Fitting a minibinder to a COQ10 START domain

A binder for this site must cover a broad patch of aliphatic and aromatic side chains while accommodating the charged residues and backbone polar groups around it. The target is a coenzyme Q-binding protein COQ10 START domain-containing protein from unclassified Bdellovibrionales, possibly one domain of a longer chain. The binder has 66 residues and three helices. All structures and outcomes described here are computed, and none comes from an experiment.

Target sequence: MPKVERTEIFDVDIDSFYKVITDYEAYPSFVDGVSEIVVVKKTKTKAEVEFIINLIKKFSYSLDIKQKEGTGISWTLIKGDIFKKNTGGWILKDMKEKGTKVTYHLEVEFKGFAPQVVVNKLVANNLPAMMKAYYKKAKALKKVNDV

Starting binder: ENSMYKAIATILRLQDIIDKANLSEDEARAIMEQFAESIAGEPLTNEEIVERLREHLREKLGIDVQ

Co-folded model of the target and the binder:
Amino acid sequence: MPKVERTEIFDVDIDSFYKVITDYEAYPSFVDGVSEIVVVKKTKTKAEVEFIINLIKKFSYSLDIKQKEGTGISWTLIKGDIFKKNTGGWILKDMKEKGTKVTYHLEVEFKGFAPQVVVNKLVANNLPAMMKAYYKKAKALKKVNDV
Amino acid sequence: ENSMYKAIATILRLQDIIDKANLSEDEARAIMEQFAESIAGEPLTNEEIVERLREHLREKLGIDVQ
Repeated sequence: MPKVERTEIFDVDIDSFYKVITDYEAYPSFVDGVSEIVVVKKTKTKAEVEFIINLIKKFSYSLDIKQKEGTGISWTLIKGDIFKKNTGGWILKDMKEKGTKVTYHLEVEFKGFAPQVVVNKLVANNLPAMMKAYYKKAKALKKVNDV
Repeated sequence: ENSMYKAIATILRLQDIIDKANLSEDEARAIMEQFAESIAGEPLTNEEIVERLREHLREKLGIDVQ
């Protein structure tokens, strides 16, 4: 099954973006539909995080997350109500004066019937706005820190 | 609003629609594969995709699902 991915160059420093994607407990404040985050374990290089979603339906899932400062994060599914597979990540590259090159990639398979072409189409439709939400959060963080 | 969970919620809506159509497993698979092909390459919103599935069921099978 092909994965879905998107790459953008954002005008924000790599450390600010990395901080936003790894600050899981802040997600309810800016990621639409996330009602609660439970961080079961977090070290510099790993996290186990449960995502509790309340958007149209309530469901939850848990991810095993690998973290590498200056490079990004990747994850696999531990368990979940609706997913058979949830593998993905953020890949970050410092572009210096040009900002940060950000790639998001995701491969999801659902419990129950859902044609993968339709799943991939719906996921791809939402990537631009989803990535922009993280960028906006990272940009706002930089402005606060510089003052 | 424009989070990954909107896409996930839409997929759950599509699953609910096909479940309510009360089709055999073979029929549901065939109809959904035809549907997926019919929207391939079209720049549709999440809401348009949901409505297209309802139209597809009505046109192909005479089934009206909310």

Helix 1 of the binder lays M4, Y5, I8, I11 and L12 against hydrophobic residues of the target, including I53, F59, F110 and L122. Helix 2 meets the target around F113 and V118, and helix 3 touches its K121 and L122. Each design is made from the current lead, initially the starting binder, and compared with it.

A28F, in helix 2, is predicted to destabilize the complex. The alanine only grazes the target's F113, whereas the new ring packs against it. However, the binder's R29 loses its own contact with F113, so the ring may simply displace a useful neighbor.

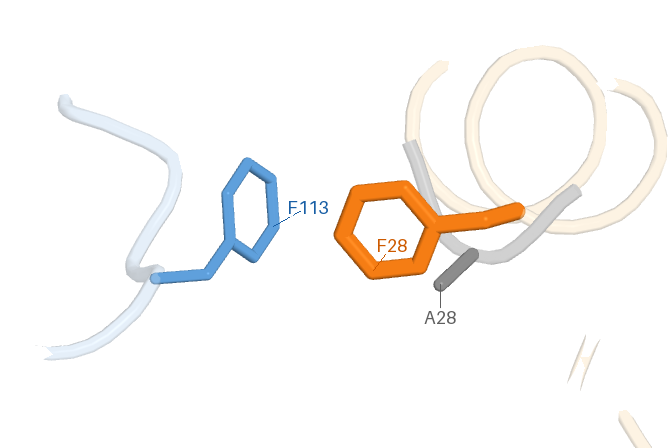
A28F beside the target's F113, with the old side chain in gray, the new one in orange and target residues in blue. The close-ups each come from a single predicted structure, whose polar contacts are dashed; some don't hold up in repeat predictions, and the text doesn't count them.

With L12F+N46V, computed binding goes down. L12 in helix 1 lies against the target's K57, F59, I82 and F110, and phenylalanine fails to keep the F110 contact. In helix 3, valine retains little of the contact N46 makes with the target's L122. Either loss could be responsible.

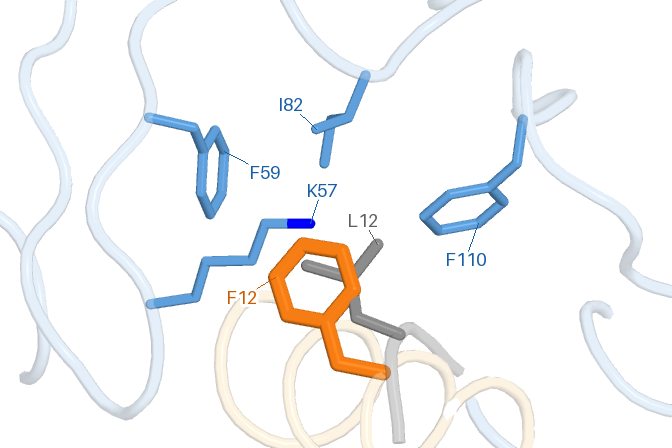
L12F with the target's K57, F59, I82 and F110.

S3K+Q15E is disfavored by the calculation. S3, just before helix 1, hydrogen-bonds to the backbone of the target's D32, and lysine gives this up for a backbone bond to the target's N126. Glutamate at 15 still bonds to the target's loop backbone, at F113 and A114 instead of K111 and F113. The binder's M4 and Y5 also change partners, suggesting that the start of the helix shifts.

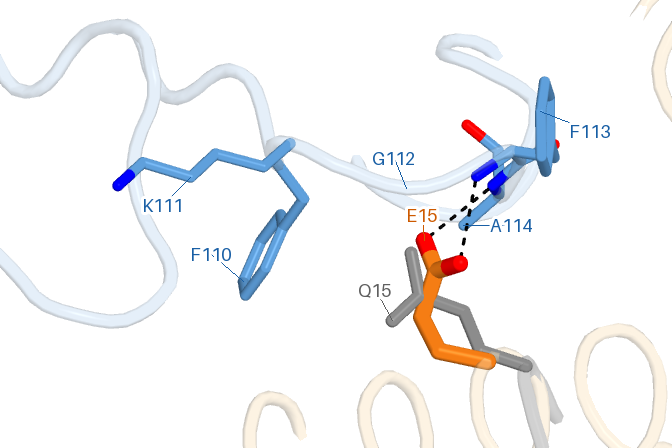
Q15E with the target's F110 through A114.

M4V+E51R leaves predicted binding unchanged. M4 reaches the target's L106, V123 and L127, while the shorter valine reaches only V123. Position 51, in helix 3, has no lasting target contact with either charge. Since the pair is tolerated, methionine's full reach appears dispensable, and the lead stays as it is.

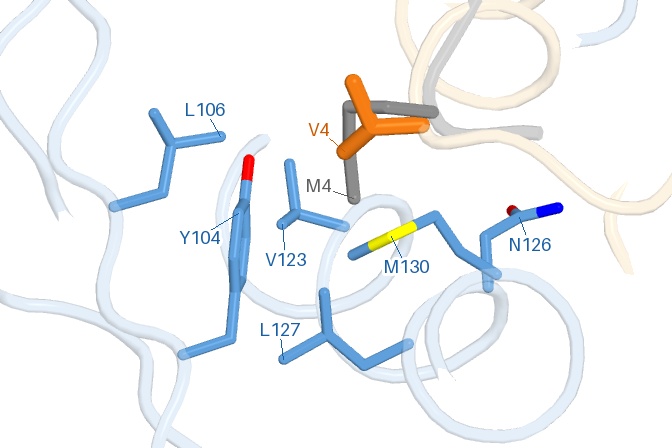
M4V among the target's Y104, L106, V123, N126, L127 and M130.

N2W is predicted to be deleterious. The asparagine, in the binder's opening loop, only brushes the target, while tryptophan rests on the target's N126 and A129. The added contact does not explain the result, though a bulky ring may be awkward to accommodate here.

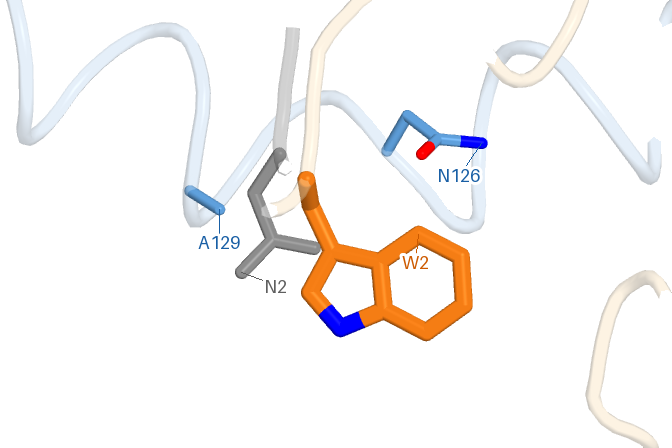
N2W near the target's N126 and A129.

M4I+K6R is predicted to stabilize the complex. Isoleucine keeps the target's L106 and V123 but releases L127. K6 makes little contact, whereas arginine forms a salt bridge with the target's D32 and lies against its L55. Both a compact hydrophobe and a new charge pair are plausible contributors, and their effects cannot be separated. This design becomes the current lead.

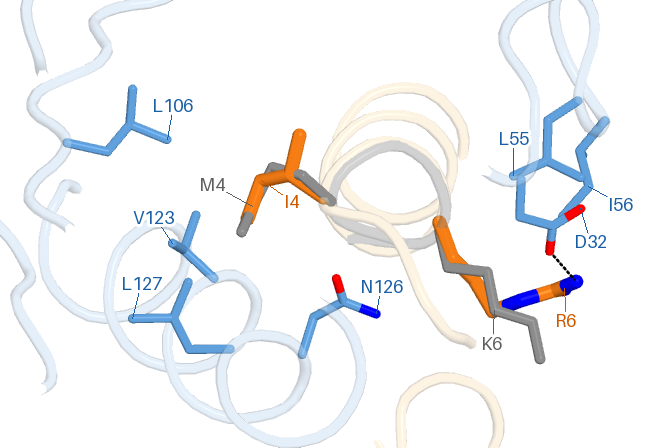
M4I+K6R with target residues including D32, L55, L106 and V123.

For S3Y+I4M, predicted binding is sharply reduced. In the lead, S3 touches the target's V31 and hydrogen-bonds to its D32 and N126. Tyrosine loses all of these and rests on the target's A129. Methionine at 4 adds the target's Y104 and M130 to its partners, so suspicion falls mainly on the loss of the small polar serine.

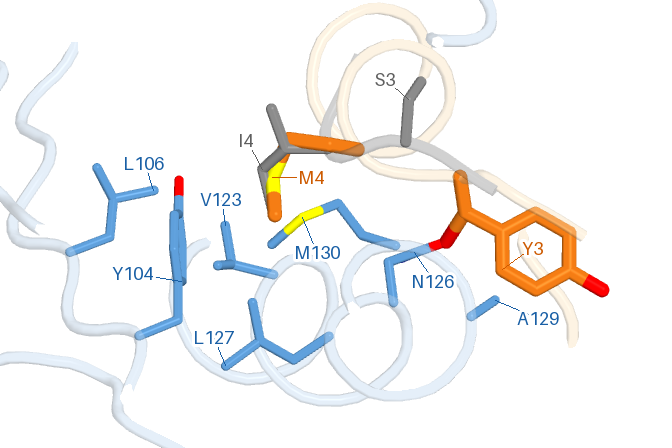
S3Y+I4M with target residues including Y104, L106, V123, A129 and M130.

I11V is favored by the calculation. In the middle of helix 1, isoleucine contacts the target's F110, V119 and L122, and valine keeps F110 and V119. No new contact accounts for the gain. One possibility is that removing a methylene relieves crowding while preserving a branched hydrophobic side chain. V11 is carried into the current lead.

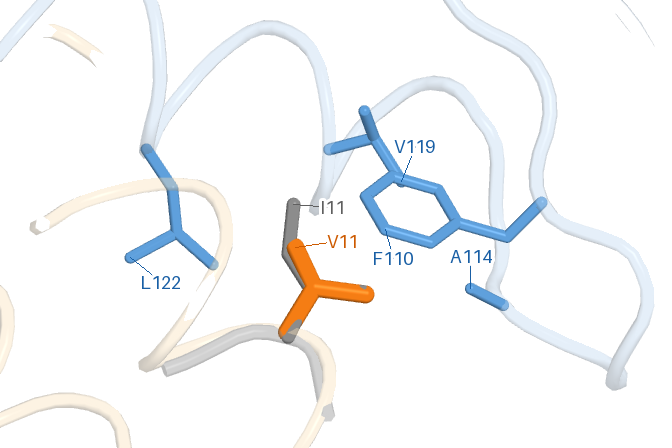
I11V among the target's F110, A114, V119 and L122.

R6Y+L44A is predicted to be neutral. Tyrosine replaces the salt bridge to the target's D32 with a hydrogen bond and packs against the target's D32 and L55, so a positive charge seems unnecessary here. Loop residue 44 bonds to the target's N125 through its backbone, which alanine does equally well. Neither edit is retained.

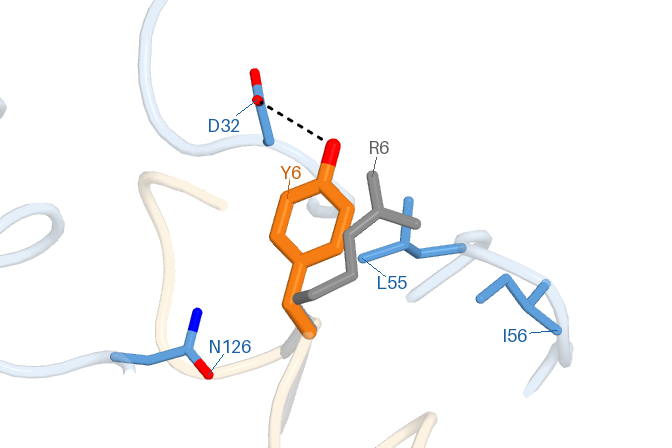
R6Y with the target's D32, L55, I56 and N126.

Computed binding holds level with I4M+G41D, and the lead stands. Methionine gives up the target's L106 but spreads over its Y104, V123, N126, L127 and M130. Loop residue 41 goes from grazing the target's K121 to no stable contact, although binder residues 39 and 40 gain backbone bonds to that lysine. The tolerance of methionine here strengthens the case that S3Y drives the earlier large decline.

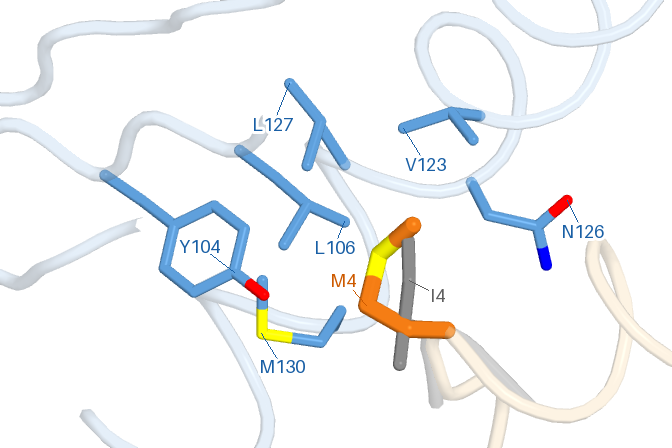
I4M with the target's Y104, L106, V123, N126, L127 and M130.

With E1S+R6E, computed binding goes up. The terminal residue touches the target only lightly as either glutamate or serine. At position 6, the salt bridge to the target's D32 gives way to a hydrogen bond with its N126, on a target helix. That bond may suit the site better, or removing the terminal acid near the target's D32 may help. Both edits enter the current lead.

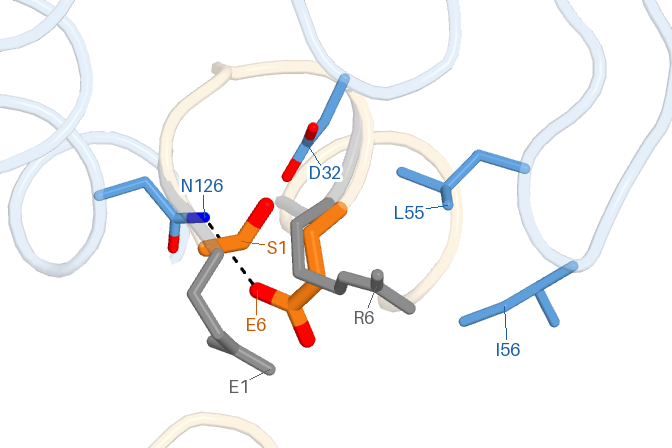
E1S+R6E with the target's D32, L55, I56 and N126.

The calculation disfavors D16W+A36W. D16 in helix 1 forms a salt bridge with the target's K57, and tryptophan finds no lasting partner there. In helix 2, A36 sits against the target's P115, while W36 reaches its V117, V118 and K121. The binder's E42 also loses its backbone bond to K121. The extra hydrophobic contact apparently fails to repay the lost polar interactions.

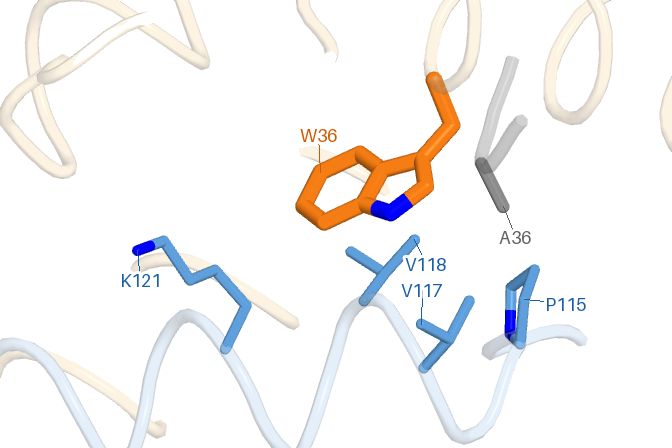
A36W with the target's P115, V117, V118 and K121.

Y5L+Q15G is predicted to destabilize the complex severely. Y5 fits among the target's V31, V34, I53, F59 and Y61, and hydrogen-bonds to Y61. Leucine touches only I53 and Y61 and has no hydroxyl to offer. Glycine at 15 abandons the bonds to the target's G112 and F113 backbone, and it is also a poor helix former. Helix 1 thus loses interactions at both ends.

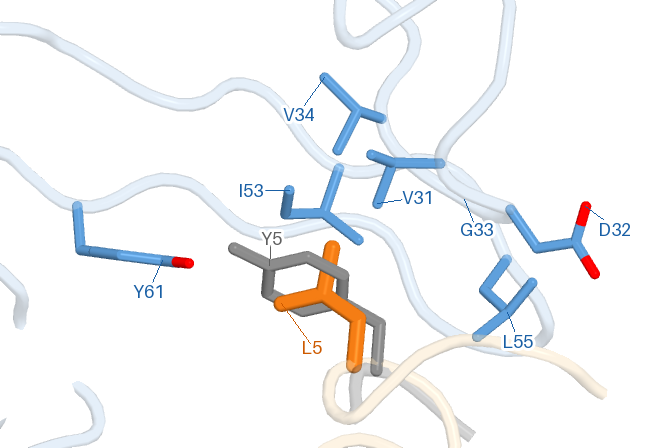
Y5L with target residues including V31, V34, I53 and Y61.

Predicted binding is reduced by I8Y+F35S. I8 contacts the target's F59, F83 and F110, and tyrosine extends further, to L106 and V108. This brings a hydroxyl into nonpolar surroundings, which may be costly. Serine in helix 2 meanwhile loses the contact F35 makes with the target's V118, so the blame cannot be assigned to one edit.

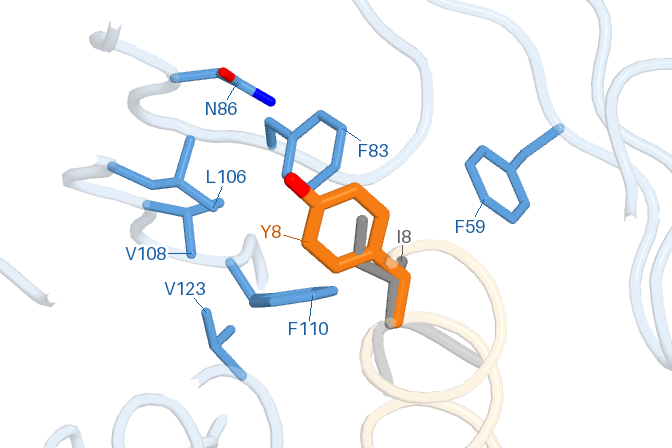
I8Y with target residues including F59, F83, L106, V108 and F110.

Y5M+L12Y is predicted to be deleterious. Like leucine, methionine at 5 keeps only the target's I53 and Y61 and loses the hydrogen bond. Tyrosine at 12 keeps the target's K57 and I82 but loses F59 and F110. Both aromatic replacements for L12 therefore miss F110, suggesting that leucine's shape fits better, although neither is tested alone.

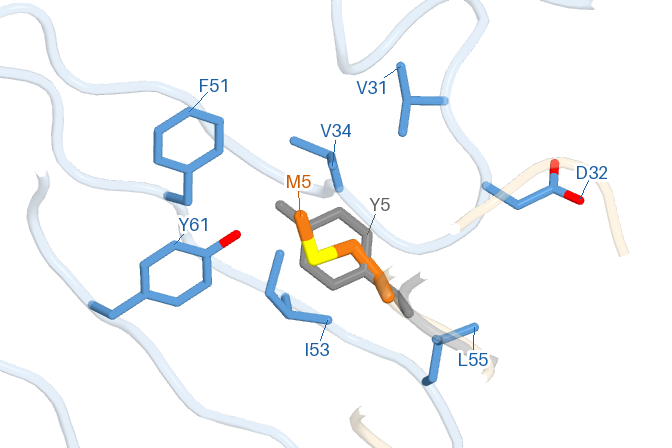
Y5M with target residues including V31, V34, I53 and Y61.

E33D+I49V makes no appreciable difference to computed binding and is not adopted. Either acid at 33, in helix 2, only skims the target's F113 and P115. In helix 3, valine keeps the target's L122 but no longer reaches K121, a contact that appears to matter little.

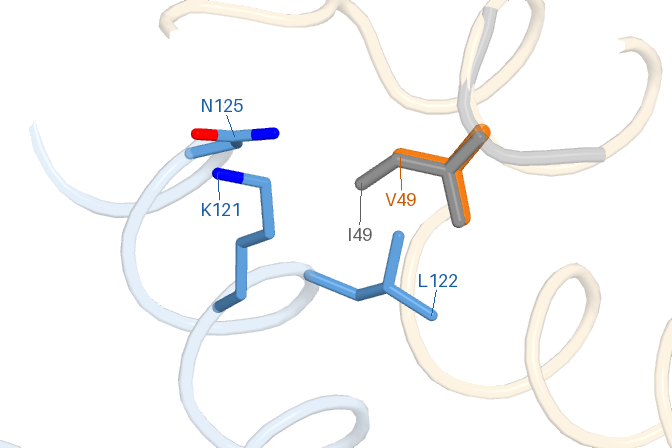
I49V with the target's K121, L122 and N125.

Q15M is predicted to be neutral, so the lead keeps its glutamine. Methionine cannot reproduce the hydrogen bonds to the target's G112 and F113 backbone, but it packs against the target's G112 and A114. Nonpolar contact can apparently substitute for these bonds. Their loss alone is thus unlikely to explain the large decline with Y5L+Q15G, which points instead to the missing tyrosine, the glycine or both.

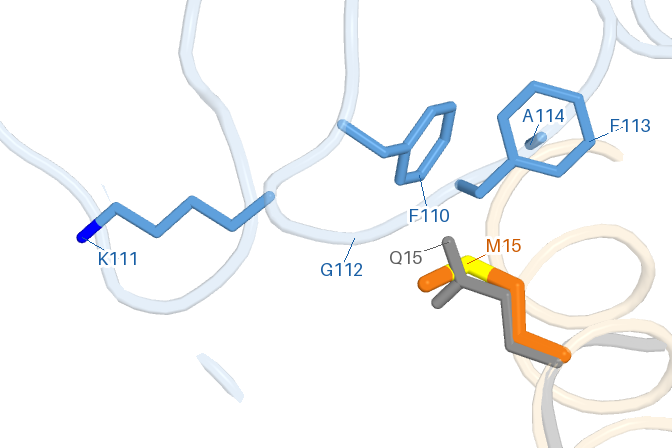
Q15M with the target's F110 through A114.

The best design overall carries E1S+M4I+K6E+I11V relative to the start. Its predicted binding is greatly improved, and its interface is modelled with confidence.

Final binder: SNSIYEAIATVLRLQDIIDKANLSEDEARAIMEQFAESIAGEPLTNEEIVERLREHLREKLGIDVQ

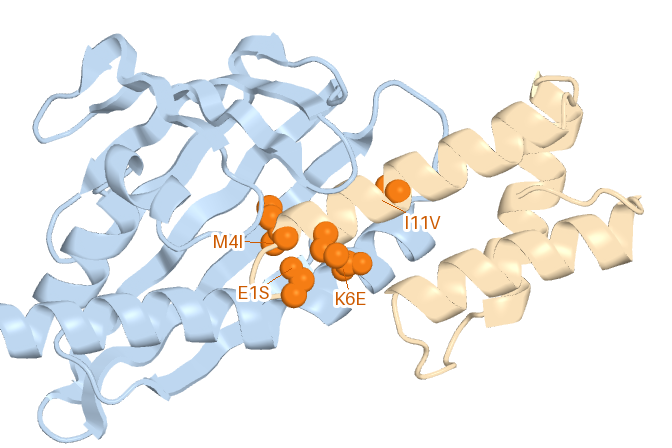
The whole final complex, with the target in pale blue, the binder in pale orange and side chains that differ from the start as orange spheres.

The predictions favor a binder whose first helix carries the interface with closely fitting hydrophobic side chains. Tyrosine at 5 supplies both a ring and a hydrogen bond to the target's Y61. Isoleucine at 8, valine at 11 and leucine at 12 gather around the target's F110, with the preference for valine shown by a single edit and the others inferred from paired edits. Position 4 accepts several aliphatic side chains. Binder residues M32, F35, A36 and I49 extend the covered surface over the target's P115, V118 and L122.

Around this core, the calculations favor a small serine at 3 against the target's D32, glutamate at 6 toward its N126 (together with serine at 1), and aspartate at 16 opposite its K57. Position 15 accepts glutamine or methionine against the target's loop. The changes to avoid are removing the tyrosine at 5, putting glycine at 15, and adding bulky rings at 2, 3, 8, 12, 16, 28 or 36. Every design with one of those rings is predicted to bind less well, even where the ring touches more of the target.